The target is flavodoxin, a small electron-transfer protein, from a Clostridiaceae bacterium. Its site combines a largely hydrophobic helical surface with loops rich in charged and polar residues.

Target sequence: MRSAIYYYSLEGNTQKIAEKIAEGTQRDVCRLVAQRSYPKNGLKYFFGGMDVVLKRTPKLEPLTKRPETFDLIVLATPVWADSYAPAIRSFLKEHNLSGKKIILVATTSGGDAGKCFKAMKASLGESEVVGEYTVKSPVAENEKEANAVVEKIRKRLNE

Starting minibinder, 63 residues: NEFEEEEKKLNEEYKEIASKQMDFYLKNGADSPKMKEEFIKLQDELREELDKRYEELVEKHSQ

Computed backbone of the complex, before any changes:
């Protein structure tokens, strides 16, 4: 069973989790990169939240690996405005994941990820969600807990 | 310092404009795909202007 990790990360928290899941393995890790970036200053979260509310689908840089070629996808996102990042919306719109197993991973600064997972599942259609995992950000301040969640995900991937 | 003060003023200016555009859209256009498209275009133009002015500000203080 071939698996890959697809993620969006603005400040590196979700990226760190994706990298930890793949560490020491041959699994592909693909960062979703929007062609239009957010401002480098304090307005990034303001415009990020507006994009979530507007349900925007930014154009993505070409993917290095097509998700259609994998049997299981780990899909990782920060929680923004109780939902998932706009780049993830673009990924879900552009790629048919029907018939695949999906693991959802959410990084959050303290809020509940339940609404985010609900929104992601509503966008996934006939995919089989086989796991939902929440990691508290900043990861650097929560490494012990983050590593414990990563190990659960890694075990799930080896089942 | 001068860069930080100018950056703060720039951010406040664009946040205010974007907030007013969003408020107008939510009150008057939220059920209209056409008005949503127009609002998104305005937001993109605003962010492009902000990016240009931010780059100019960085260049001004790059000495």
């Amino acid at each position: 069973m071939r698996s890959a990790i697809y993620y969006y990360s603005l400040e590196g928290n979700t990226q760190k989790i994706a990298e930890k899941i793949a560490e020491g393995t041959q699994r592909d890790v693909c960062r979703l990169v929007a062609q239009r970036s957010y401002p480098k200053n304090g307005l990034k979260y303001f415009f990020g939240g507006m994009d979530v509310v507007l349900k925007r689908t930014p154009k993505l840089e070409p993917l290095t690996k097509r998700p259609e070629t994998f049997d299981l996808i780990v899909l990782a996102t920060p929680v923004w405005a109780d939902s998932y990042a706009p780049a993830i919306r673009s990924f879900l719109k552009e790629h048919n994941l029907s018939g695949k197993k999906i693991i959802l991973v959410a990084t959050t600064s303290g809020g509940d990820a339940g609404k985010c997972f609900k929104a992601m599942k509503a966008s996934l259609g006939e995919s089989e969600v086989v796991g939902e995992y929440t990691v508290k950000s900043p990861v650097a301040e929560n490494e012990k807990e983050a590593n414990a969640v990563v190990e659960k995900i890694r075990k799930r991937l080896n089942e | 310092n001068e860069f930080e003060e100018e950056e703060k003023k720039l951010n406040e200016e664009y946040k205010e404009i974007a907030s007013k555009q969003m408020d107008f859209y939510l009150k008057n256009g939220a059920d209209s795909p056409k008005m949503k498209e127009e609002f998104i275009k305005l937001q993109d133009e605003l962010r492009e202007e902000l990016d240009k002015r931010y780059e100019e500000l960085v260049e001004k203080h790059s000495q």

The helical part of the target site comprises L43, F46, F47, M50, D51 and L54, and the loops contribute R36, Y38, P39, K40, N41 and R56. Binder helix 1 lies along the hydrophobic residues, while helix 2 also meets the charged ones. All structures and outcomes here come from computation, not experiment. Each design is built on and compared with the best so far, called the reference.

The first design, K36L with D44K in helix 2, is far inferior by the score. In the reference, binder K36 hydrogen-bonds to the backbone of target L54, and binder D44 lies against target R36 and forms a salt bridge with R56. The variant has no reliable pose. A lysine facing two arginines is plausibly repelled, although losing the hydrogen bond may also matter.

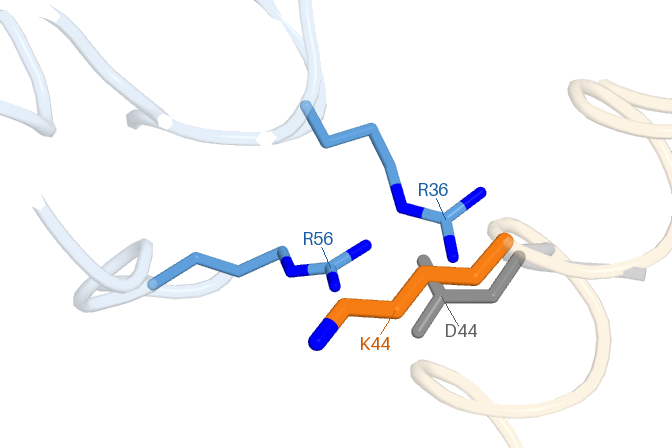
D44K laid onto the reference pose near target R36 and R56, with the old side chain gray, the new one orange and target residues blue. The close-ups each come from a single predicted structure, whose polar contacts are dashed; some don't hold up in repeat predictions, and the text doesn't count them.

Combining K15D with D44E also gives a far inferior score. Binder K15 normally rests against target L43 and F46, presumably through its long aliphatic stem, which aspartate lacks. Glutamate preserves the charge at binder position 44 but extends its reach. No dependable complex is predicted, and the two effects cannot be separated.

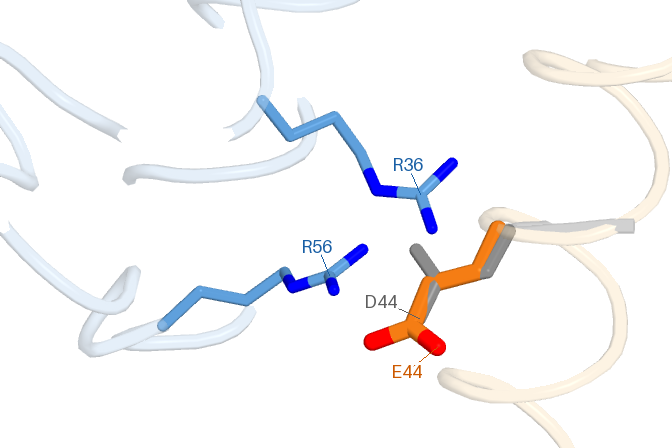
D44E laid onto the reference pose beside target R36 and R56.

The design carrying K15G and Y54E is far inferior by the score, with no well-defined placement. Glycine removes the side chain that covers target L43 and F46 and tends to destabilize helices. Binder Y54 only grazes target N41, so the contacts point more toward position 15, without proving it responsible.

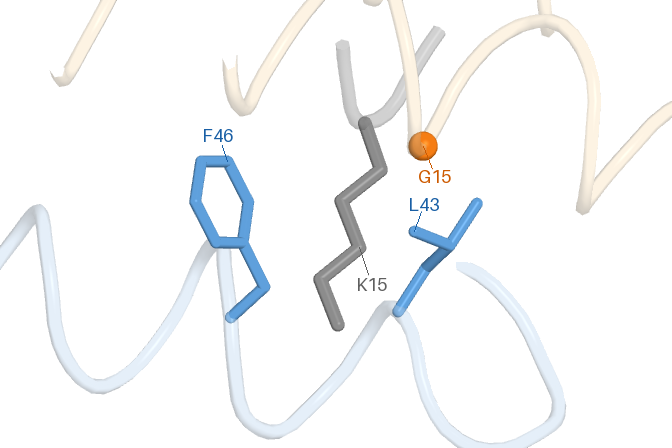
K15G with target L43 and F46.

A18L together with Q43F leaves the score about level, and neither is retained. Leucine contacts the same target residues as alanine: F46, F47 and M50. Phenylalanine settles against target F47 and M50, which glutamine only brushes. Elsewhere, binder R47 gains a hydrogen bond to the backbone of target S37, while binder N11 loses its bond to target N41. The added bulk brings no net benefit.

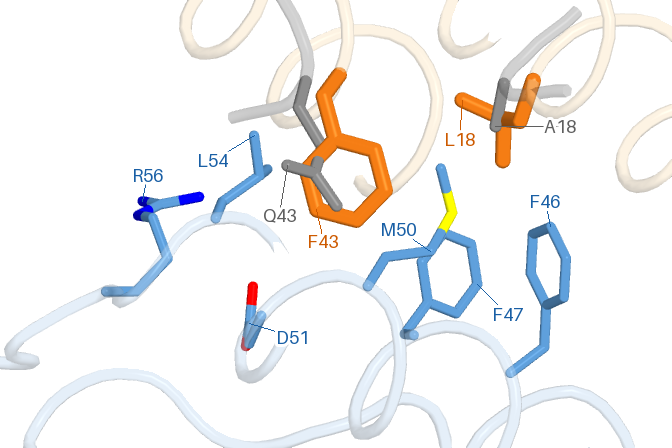
A18L and Q43F among target F46, F47, M50, D51, L54 and R56.

With E7H and R47D, the design is far inferior by the score and cannot be placed reliably. Binder E7 has little contact with target N41, whereas binder R47 lies against target F47 and pairs with target D51. Aspartate would turn that attraction into a meeting of two acids, a likely contributor to the decline.

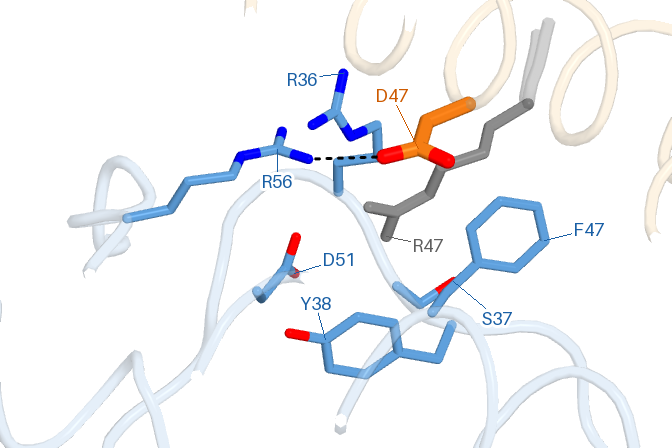
R47D near target F47, D51 and R56.

The pair Y14I and I40F is far superior by the score and becomes the reference. In helix 1, Y14 scarcely reaches target L43, but isoleucine fits against both L43 and F47. In helix 2, I40 contacts target R56, and phenylalanine adds target L54. Both changes appear to improve hydrophobic coverage, though their shares are unknown. New hydrogen bonds link binder E7 to target N41 and binder D51 to the backbone of target K40. The gain comes despite binder Y25 and K36 losing contact with target L54.

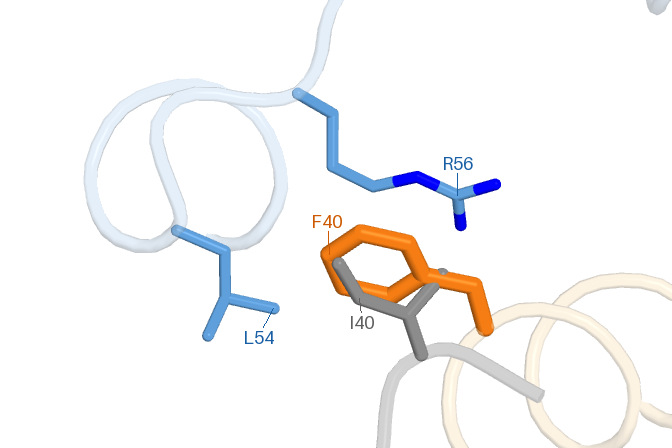
I40F beside target L54 and R56.

Against this reference, R47Y with E48T is far inferior by the score. Tyrosine keeps the packing against target Y38, P39 and F47 but gives up the salt bridge to target D51. Threonine replaces the salt bridge between binder E48 and target R36 with a hydrogen bond. Packing and neutral polar contacts seem to be poor substitutes for these charge pairs.

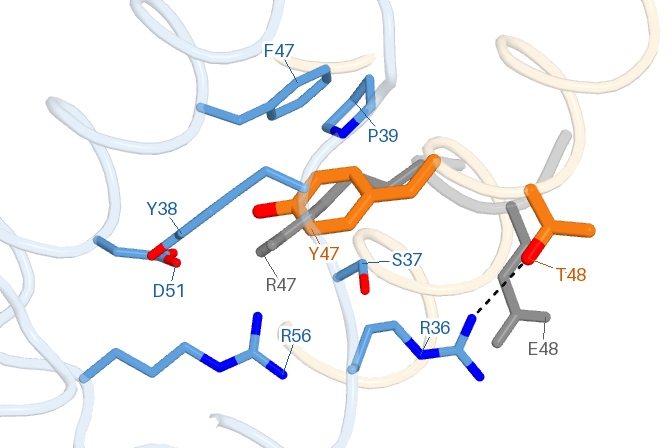
R47Y and E48T with target R36, Y38, P39, F47 and D51.

N11L and F40D produce a far inferior score. Leucine contacts target N41, G42 and L43 but cannot make asparagine's hydrogen bond to N41, and the bond from binder E7 disappears too. Aspartate forms a salt bridge with target R56 while abandoning target L54. The new charge pair apparently fails to offset the lost hydrogen bonds and aromatic packing.

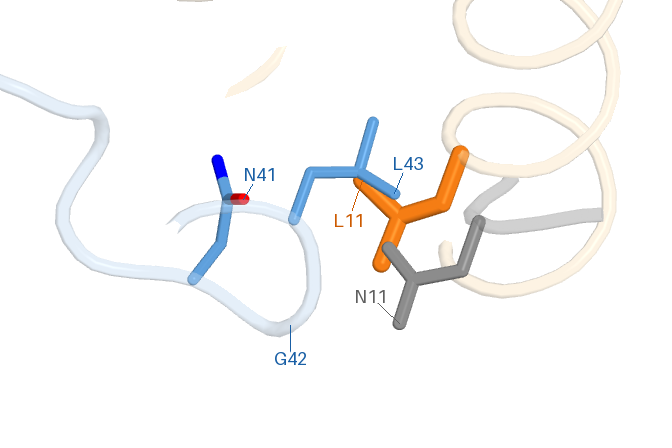
N11L next to target N41, G42 and L43.

The next design, R47Q with L50I, is far inferior by the score. Glutamine stays against target Y38 and P39 but loses target F47 and the salt bridge to target D51. Isoleucine retains leucine's contacts with target P39 and L43 and adds F47. Removal of the arginine is therefore the likelier cause, although isoleucine is also less suited to a helix than leucine.

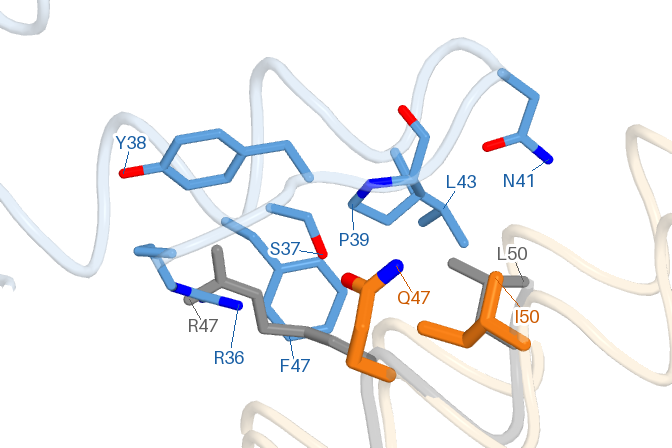
R47Q and L50I with target Y38, P39, L43 and F47.

Introducing F40M and D44P makes the score far inferior and leaves the pose unresolved. In the reference, binder F40 covers target L54 and R56, and binder D44 forms salt bridges with target R36 and R56. Proline removes that charge and probably distorts helix 2, while methionine exchanges a rigid ring for a flexible chain.

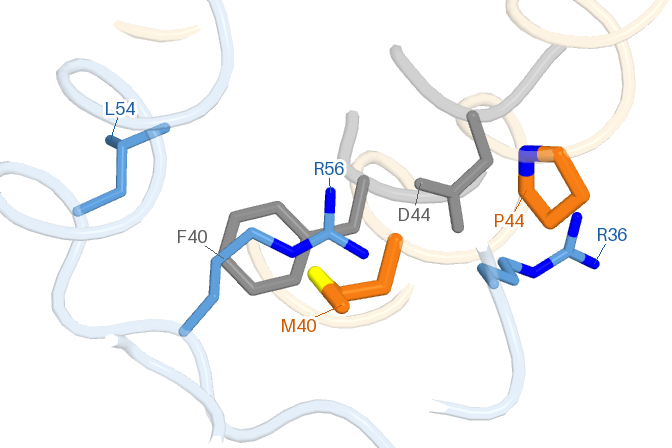
F40M and D44P laid onto the reference pose near target R36, L54 and R56.

I14V with Q43D is comparable to the reference by the score and is not adopted. Valine maintains isoleucine's contacts with target L43 and F47, suggesting that a smaller branched side chain suffices. Aspartate, replacing a marginally engaged glutamine, pairs with target R56 but also sits close to target D51, so attraction and repulsion may cancel.

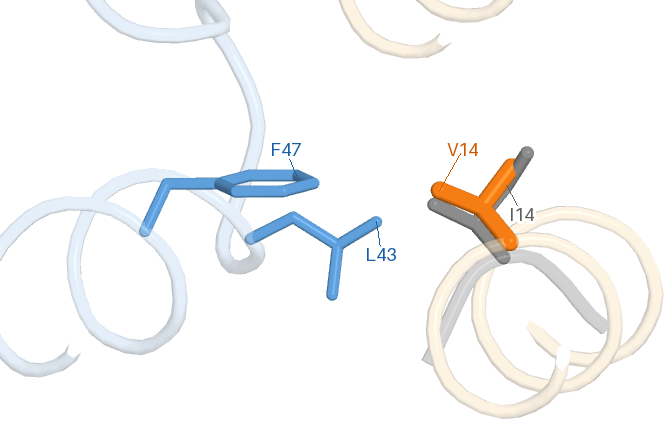
I14V against target L43 and F47.

For A18V with E55T, the score is essentially unchanged, and the reference stands. Valine touches target F46 and F47 just as alanine does. Threonine gives up the salt bridge from binder E55 to target K40. That pairing appears dispensable, unless the valine compensates for its loss.

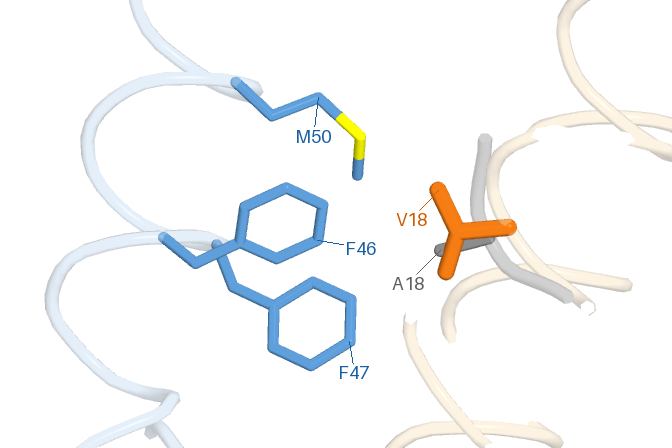
A18V with target F46, F47 and M50.

The design with M22V and R47K is inferior by the score. Binder M22 spans target M50 and L54, whereas the shorter valine hardly reaches M50. Lysine keeps the positive charge and the packing against target Y38, P39 and F47, yet makes no salt bridge with target D51. Side-chain reach and geometry may matter at both positions.

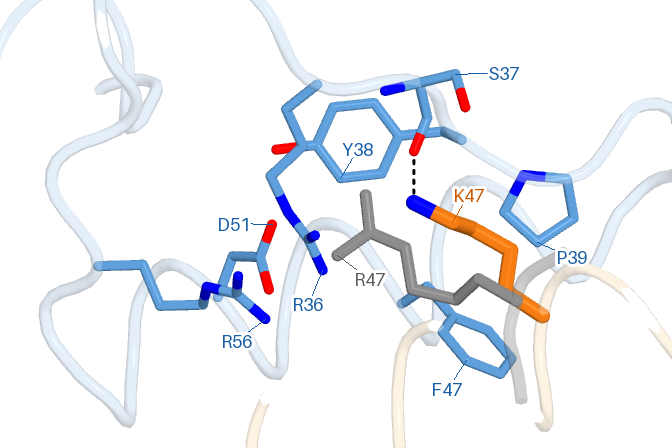
R47K among target S37, Y38, P39, F47 and D51.

K15N combined with R47F is far inferior by the score, and no credible pose emerges. Asparagine offers little of the aliphatic surface that lysine presents to target L43 and F46, and phenylalanine cannot pair with target D51. Each helix thus has an established contact altered, and either change could explain the result.

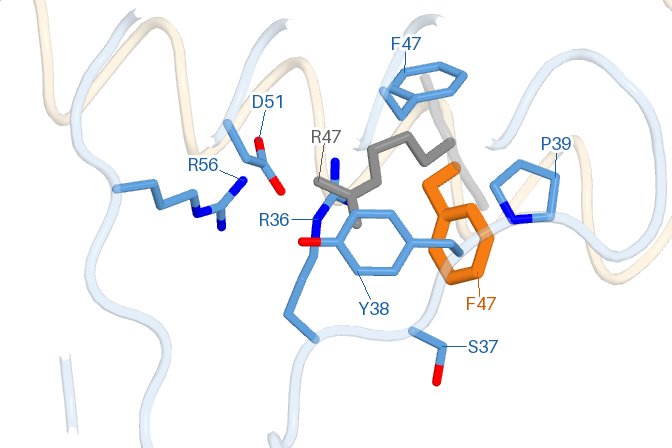
R47F near target Y38, P39, F47 and D51.

E7I and S19I, both in helix 1, score on a par with the reference and are not carried forward. Binder position 7 loses its hydrogen bond to target N41 and has no persistent contact left. Isoleucine at 19 lies against target F46, which serine only skims. The changes may offset each other, or both may matter little.

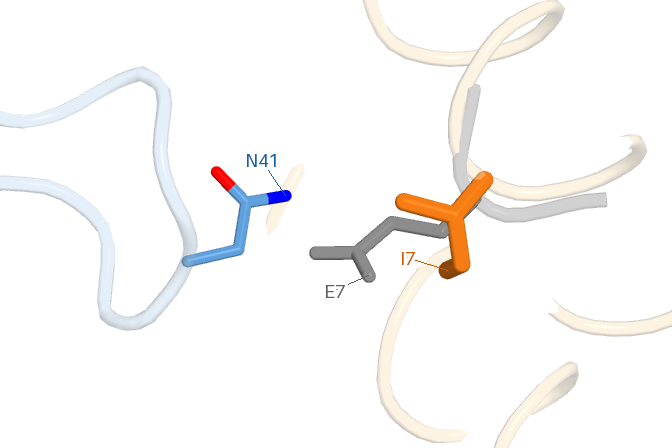
E7I with target N41.

F40Y with L50K yields a far inferior score and an uncertain placement. Binder L50 sits against target P39 and L43, a nonpolar setting in which burying a lysine charge would be costly. Tyrosine preserves the ring that faces target L54 and R56 and looks like the milder change, though an effect of its hydroxyl cannot be excluded.

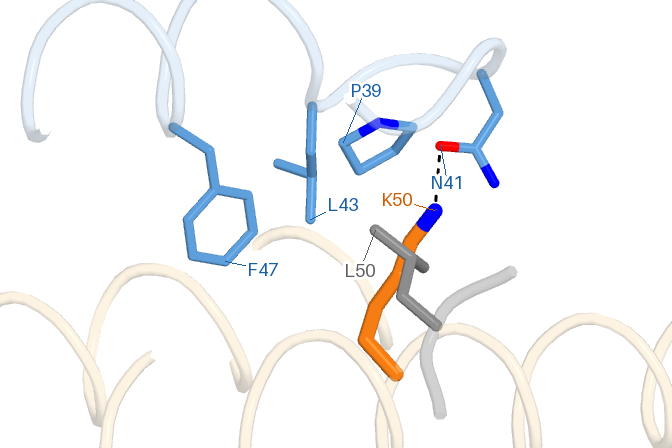
L50K beside target P39, N41, L43 and F47.

The combination of R47Y and E55R is far inferior by the score. Tyrosine hydrogen-bonds to target S37 and the backbone of Y38, but loses arginine's contacts with target F47 and D51. The charge reversal at binder position 55 ends the salt bridge with target K40. Both designs containing R47Y fare poorly, which suggests that loop contacts cannot replace the arginine's role.

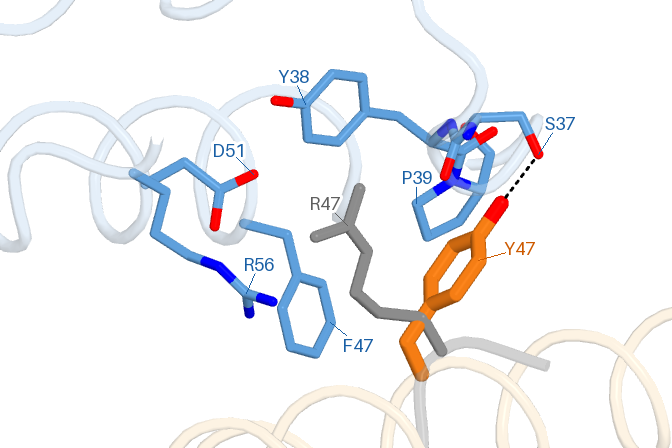
R47Y with target S37, Y38, P39, F47 and D51.

N28Y with E55D is superior by the score, and both changes are kept. The shorter aspartate preserves the salt bridge with target K40, and nearby binder D51 gains packing against target P39 and K40. Binder position 28 has no sustained target contact before or after. A closer fit to the loop is plausible, but the contacts do not establish which change is responsible.

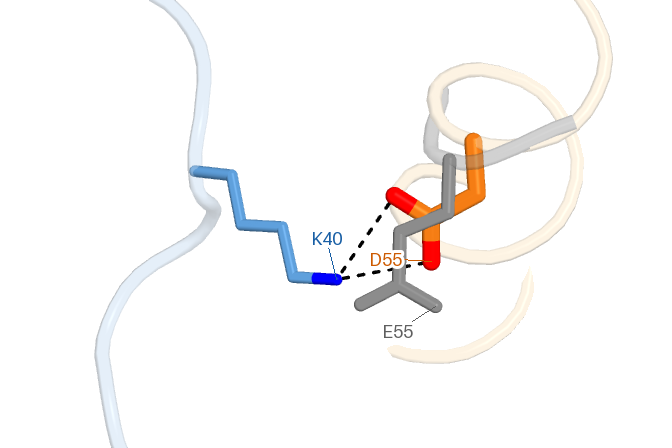
E55D beside target K40.

This design is the best overall. It carries Y14I, N28Y, I40F and E55D, has a confidently predicted interface, and is far superior to the starting design by the score.

Final sequence: NEFEEEEKKLNEEIKEIASKQMDFYLKYGADSPKMKEEFFKLQDELREELDKRYDELVEKHSQ

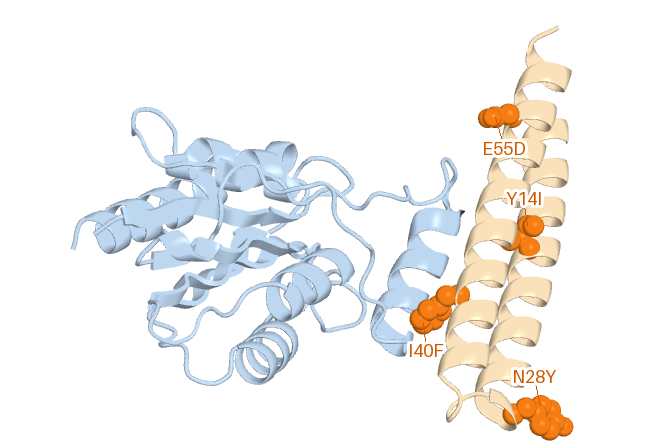
The final complex, with the target pale blue, the binder pale orange and side chains that differ from the start as orange spheres.

Because all changes come in pairs, preferences at single positions remain inferences. On helix 1, the predictions favor nonpolar coverage of target L43, F46, F47, M50 and L54: a branched aliphatic residue at binder position 14, a long stem such as lysine's at 15, and methionine's reach at 22. Alanine suffices at 18, where larger aliphatic residues are tolerated without evident gain. Binder E7 and N11 hydrogen-bond to target N41, though either bond can be lost in a design that scores about the same.

On helix 2, the predictions favor phenylalanine at 40 against target L54 and R56, a hydrophobic residue at 50 against target P39 and L43, and acids at 44 and 48 facing the target's arginines. Binder D51, Y54 and D55 engage the loop around target K40. Arginine at binder position 47 combines packing with a salt bridge to target D51, and every design that replaces it is inferior, least so the one with lysine. The changes to avoid, as computed, are replacing that arginine, shortening binder K15, putting a positive charge or proline at 44, and introducing charge at the hydrophobic positions 40 and 50.